The binding site on this target, a four helix bundle protein from Verrucomicrobiales, posed a problem of mixed chemistry. Its helices presented acidic side chains, basic side chains and a small hydrophobic patch, so an antibody Fv faced both kinds of charge as well as nonpolar surface.

Target sequence: MDPEPTKTFEDLEAWKSGREFRIFVFRNILPILTKAREYDLGDQLKRSSRSVTHNIAEGHGRFHFLDNYRFCSQARGSLNEVLDQIITCHDDSLISNDLYESGRDHFNKTLRILNGYMSWLKRSAQQQAPKKPLN

Starting Fv: VH: EVQLVESGGGLVQPGGSLRLSCATSGFTFSIFEMSWVRQPPGKALEWLGFIEDEVGGSTTEYSASVKGRFSISRDNSQSILYLQMNTLRAEDSATYYCARTRIYTYGMDYWGQGTSVTVSS VL: DIVMTQSPSSLAVSAGEKVTMSCKSSQSLRNRFDGMNALAWYQQKPGQSPKLLIYWASNRQSGVPDRFTGSGSGTDFTLTINGVQAEDLAVYYCKQFYSGFTFGGGTKLELK

All structures and binding changes described here were computed rather than measured. Binder residues carry the prefix H: (heavy chain) or L: (light chain), and target residues carry none. Numbering is sequential along each chain and follows no antibody scheme.

In the starting model, H:I31 lay against F24, L99 and S102, and H:V55 against E20, I23 and F24. H:T28 hydrogen-bonded to D98, which also met H:F32. In CDR-H3, H:R102 formed salt bridges with E101 and D105, H:I103 contacted D105 and H106, and H:Y104 lay along D105, N108 and K109. In CDR-L1, L:D34 paired with R112, while L:R32 sat near the like charge of R123.

## Round 1: H:F32L

In silico, the H:F32L variant's affinity declined sharply relative to the starting design. The CDR-H1 phenylalanine had rested against D98, whereas the leucine variant could not be placed with confidence. A flat ring may have fitted this surface better than a smaller, branched side chain. The starting design remained the running best.

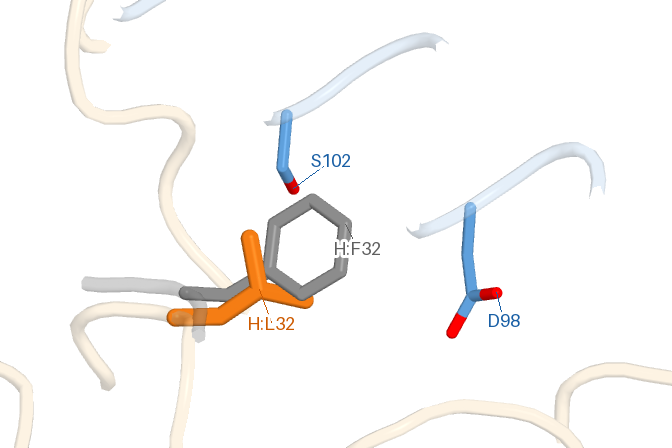
H:F32L beside target D98 and S102, with the old side chain in gray, the new one in orange and target residues in blue. These views use one predicted model apiece and draw its polar contacts as dashes; the text follows the consensus of the predictions, so the two can differ.

## Round 2: H:R102K

The H:R102K change was predicted to hurt binding severely. Arginine had bridged E101 and D105 from CDR-H3, and no reliable binding geometry emerged with lysine. Because the positive charge was conserved, the loss suggested a need for arginine's longer reach and broad guanidinium group, which can engage neighboring carboxylates together. Arginine was retained.

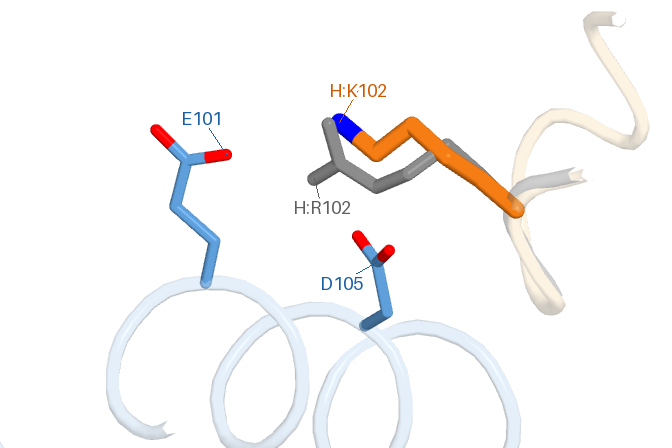
H:R102K with target E101 and D105.

## Round 3: L:A38S

L:A38S left modelled binding essentially where it was. Neither alanine nor serine at this CDR-L1 position made a persistent contact with the target, so the added hydroxyl probably had little to act on. The mutation was not carried forward.

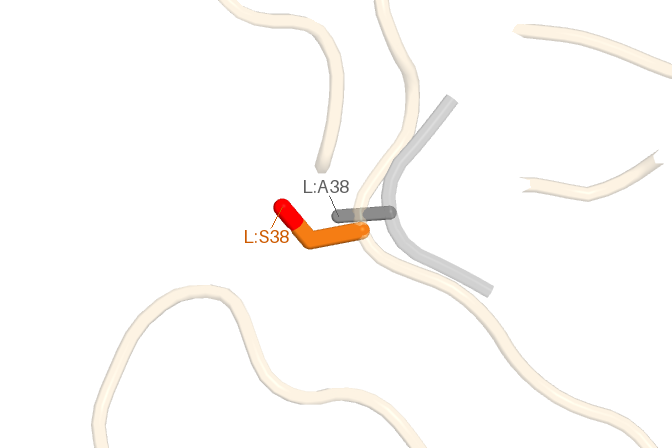
L:A38S, with no target residue near enough to be drawn.

## Round 4: H:F27N

The computed affinity of the H:F27N variant was on par with the running best. The CDR-H1 phenylalanine had only grazed D98, and asparagine made no lasting contact. Elsewhere, H:R100 gained a salt bridge with D98. Either the ring had contributed little or the new pairing offset its loss, and the running best was unchanged.

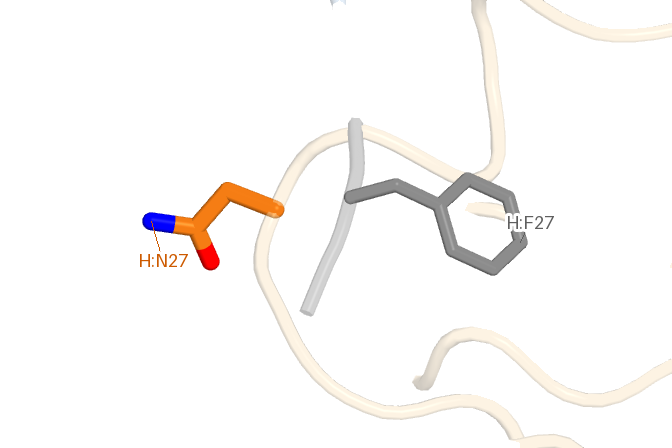
H:F27N, with the old binder superposed on the new pose and no target residue close enough to show.

## Round 5: H:R102H

In the model, the H:R102H change hurt binding badly. The arrangement in which arginine paired with E101 and D105 gave way to an uncertain one. Histidine is shorter and mostly uncharged at neutral pH, which probably made it a poor partner for the two acids. It was discarded.

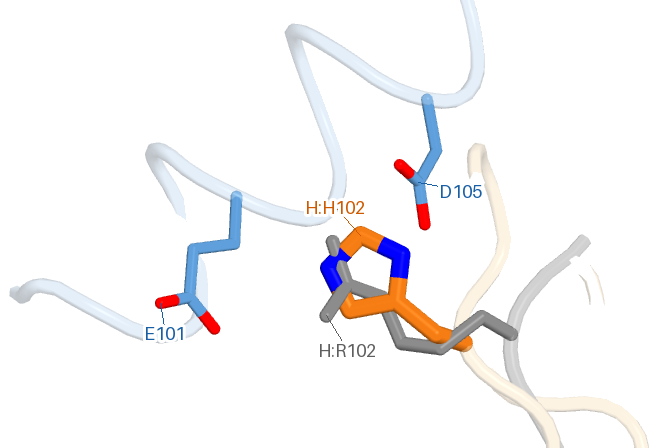
H:R102H near target E101 and D105, with the variant overlaid on the earlier design's pose.

## Round 6: H:I103Q

H:I103Q pushed predicted binding downward. The CDR-H3 isoleucine had nestled against D105 and H106, while the glutamine variant gave no dependable structure from which to read contacts. A compact nonpolar side chain may have covered this part of the helix better than a flexible amide, which is costly to remove from water. Isoleucine stayed.

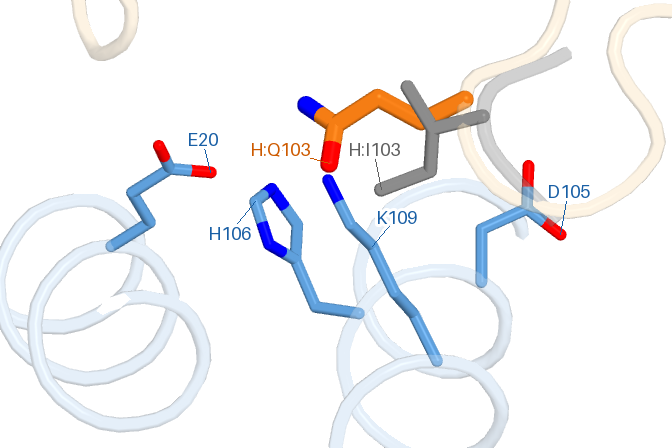
H:I103Q among target E20, D105, H106 and K109.

## Round 7: H:I31R+H:R102Y

In silico, the affinity of H:I31R+H:R102Y fell far below the running best, and the pair was dropped. Neither new residue could be positioned reliably. The first mutation put a charge where isoleucine had covered F24, L99 and S102, and the second removed the charge that had paired with E101 and D105. Either could plausibly have been damaging, but their effects were not separated.

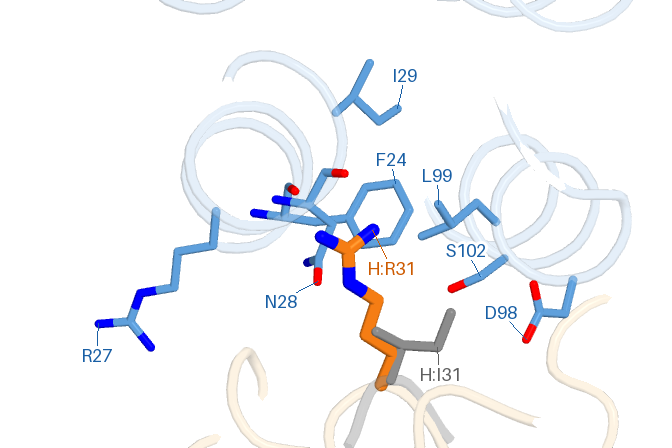
H:I31R, with the variant superposed on the earlier design's pose, near target residues including F24, R27, L99 and S102.

## Round 8: H:R100K

The H:R100K change was computed to weaken binding. This CDR-H3 arginine had no stable target contact in the running best, and the lysine variant's placement was uncertain, so the contacts did not explain the loss. An indirect role in supporting the loop was one possibility. The mutation was set aside.

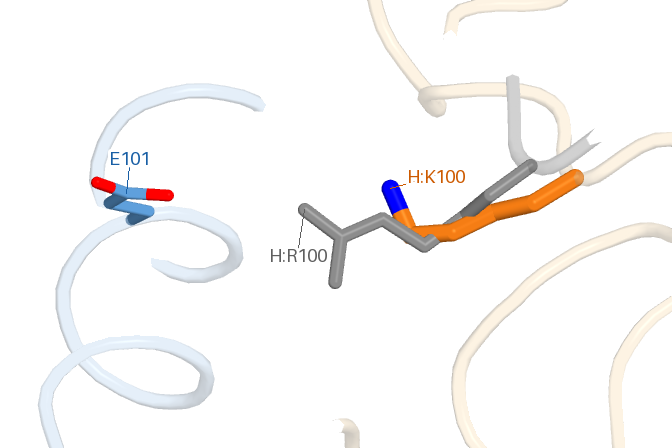
H:R100K with target E101.

## Round 9: L:N31Q

L:N31Q moved predicted binding upward. Glutamine, like the asparagine it replaced in CDR-L1, only brushed R112, but nearby L:M36 now settled against that arginine. The benefit may therefore have come from a small adjustment of the loop around R112. This variant became the running best.

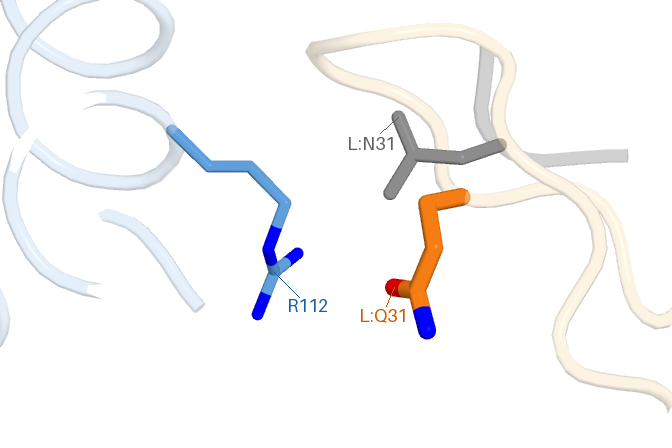
L:N31Q beside target R112.

## Round 10: H:E33S+H:G56T

The modelled affinity of H:E33S+H:G56T improved over the running best. In CDR-H2, glycine had scarcely reached E20, whereas threonine supplied a side chain that lay against it. H:33, in CDR-H1, had no consistent target contact before or after, although removing an acid could have eased the approach to an acidic surface. Neither mutation could be credited alone, and both were carried forward with L:N31Q.

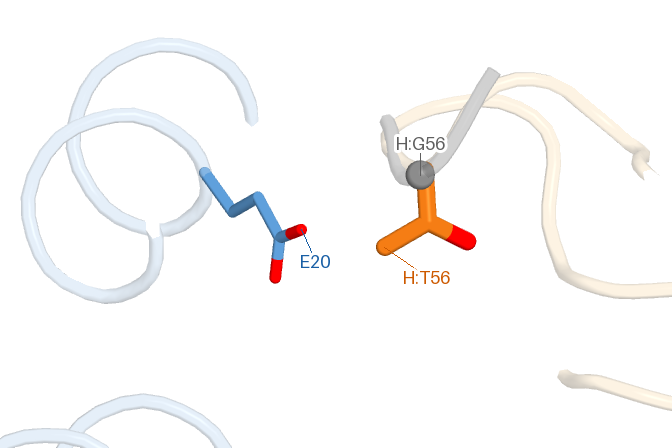
H:G56T next to target E20.

## Round 11: L:D34W

The L:D34W change hurt predicted binding. The CDR-L1 aspartate had both rested against R112 and formed a salt bridge with it. Tryptophan contacted R112 and I113 but could not supply the ion pair, and H:T56 also lost its packing against E20. The added nonpolar contact apparently did not make up for these losses, and aspartate was kept.

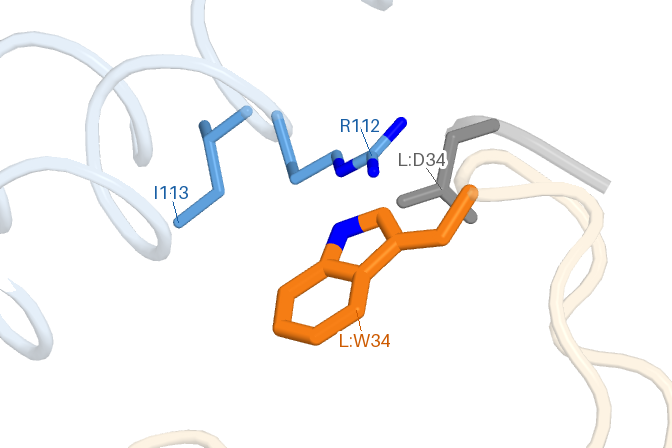
L:D34W with target R112 and I113.

## Round 12: L:F33R

L:F33R pushed computed binding in neither direction. Phenylalanine had made glancing contact with G116, and arginine leaned on I113 instead. Tolerance of such different side chains suggested that this CDR-L1 position was loosely constrained in this design. The running best stayed as it was.

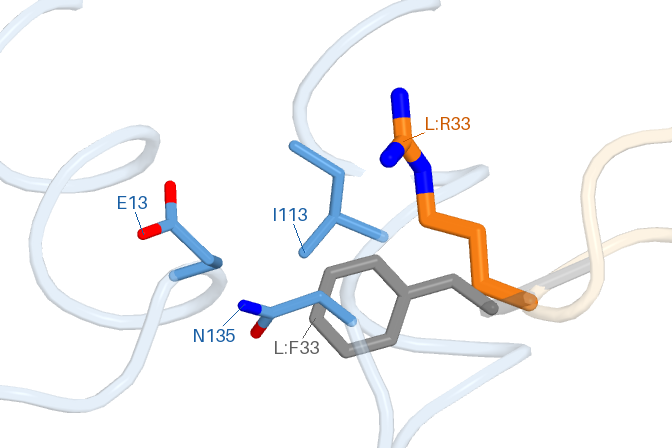
L:F33R with target E13, I113 and N135.

## Round 13: L:D34Q

In silico, the L:D34Q variant's affinity declined relative to the running best. Glutamine stayed against R112 and hydrogen-bonded to its backbone, but the salt bridge disappeared, as did the packing of H:T56 on E20. Two dissimilar neutral replacements had now fared worse, which pointed to the negative charge as aspartate's likely advantage. The mutation was not adopted.

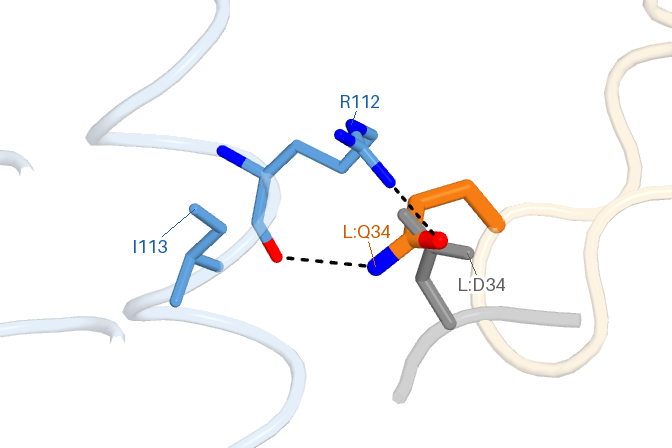
L:D34Q beside target R112 and I113.

## Round 14: L:Q31Y

The L:Q31Y change was predicted to help binding. Where glutamine had only skimmed R112, tyrosine packed against it. An aromatic ring offers a broad face to an arginine side chain and can interact favorably with its charge, which may have accounted for the gain. The variant, still carrying H:E33S+H:G56T, became the running best.

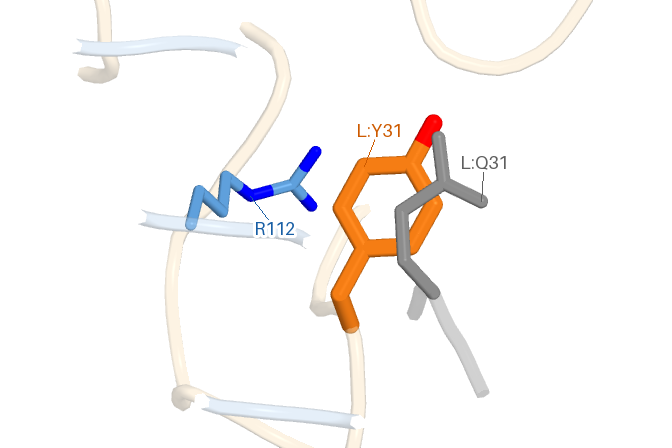
L:Q31Y with target R112.

## Round 15: H:S58G+H:R102K

H:S58G+H:R102K drove modelled binding steeply downward. H:58, in CDR-H2, made no sustained target contact as serine or glycine. Lysine at H:102 touched D105 but formed neither of arginine's salt bridges with E101 and D105. Since H:R102K alone had caused a large predicted loss in round 2, it was the likelier cause, though glycine may have contributed. Neither mutation was kept.

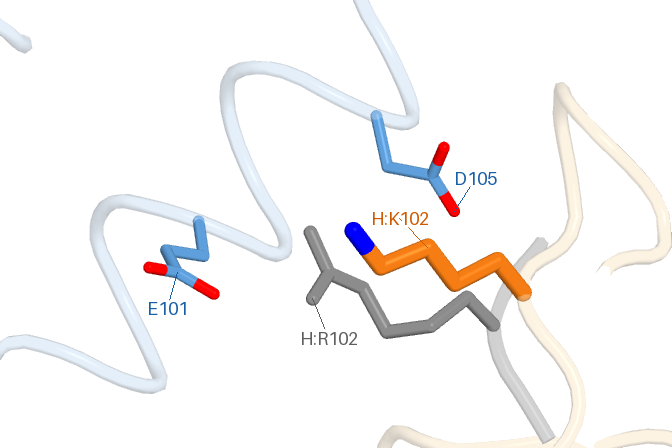
H:R102K alongside target E101 and D105.

## Round 16: H:S58G+L:F97Y

The computed affinity of H:S58G+L:F97Y dropped below the running best. Neither the CDR-H2 position nor the CDR-L3 position engaged the target steadily, before or after mutation. The contacts thus offered no explanation, and the loss could not be assigned to either change. Both were discarded.

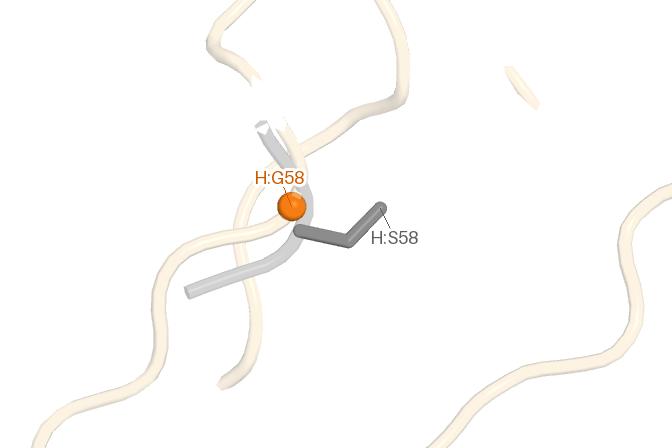
H:S58G, with no target residue within drawing range.

## Round 17: H:T56G+L:Y31N

In the model, the H:T56G+L:Y31N change hurt binding greatly. Both mutations restored starting residues. H:T56 touched E20 only lightly in the running best, and glycine held no contact there. Asparagine at L:31 barely reached R112, where tyrosine had packed, and L:F33 also lost its packing against that arginine. The thinner cover around R112 was consistent with rounds 9 and 14, but each reversion's share remained unresolved. Neither was adopted.

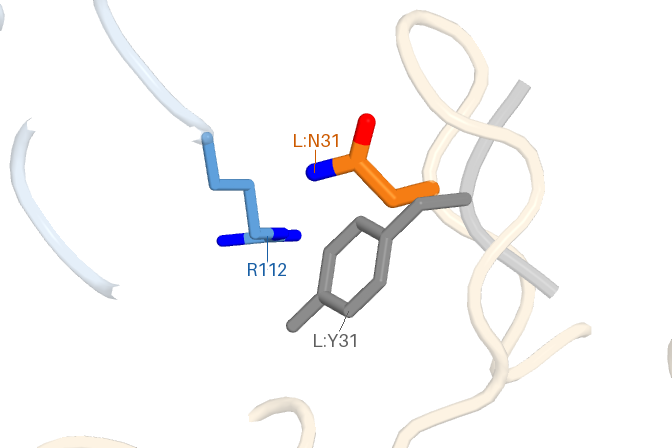
L:Y31N next to target R112.

## The resulting design

The best design overall was that of round 14, which differed from the start by H:E33S+H:G56T+L:N31Y. Its predicted binding was far better than that of the starting Fv, and its interface was modelled with moderate confidence.

Final Fv: VH: EVQLVESGGGLVQPGGSLRLSCATSGFTFSIFSMSWVRQPPGKALEWLGFIEDEVTGSTTEYSASVKGRFSISRDNSQSILYLQMNTLRAEDSATYYCARTRIYTYGMDYWGQGTSVTVSS VL: DIVMTQSPSSLAVSAGEKVTMSCKSSQSLRYRFDGMNALAWYQQKPGQSPKLLIYWASNRQSGVPDRFTGSGSGTDFTLTINGVQAEDLAVYYCKQFYSGFTFGGGTKLELK

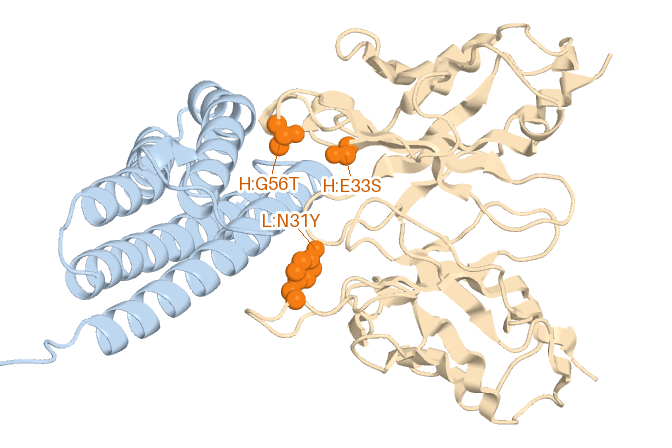
The whole final complex, with the target in pale blue, the binder in pale orange and the side chains that differ from the start as orange spheres.

The predictions favored a binder that met each charged region with the opposite charge. At H:102 this meant arginine specifically, spanning E101 and D105, since lysine and histidine both fared far worse. At L:34 it meant aspartate paired with R112, for which neither extra bulk nor a backbone hydrogen bond substituted. R112 was also best served by an aromatic neighbor at L:31, where tyrosine outperformed glutamine and glutamine outperformed asparagine.

Around these ion pairs, the predictions preferred an aromatic ring at H:32 against D98 and a nonpolar isoleucine at H:103 against D105 and H106. The best design also kept H:I31 and H:V55 on the hydrophobic patch around F24, H:T28 hydrogen-bonded to D98, and H:Y104 along N108 and K109, although none of these was varied alone. Serine at H:33 and threonine at H:56 were supported only as a pair, while the substitutions tried at H:27, L:33 and L:38 made little difference. The changes to avoid, by these predictions, were those that gave up the salt bridges at H:102 or L:34, made H:103 polar, or treated similar side chains as interchangeable, as in H:F32L and H:R100K.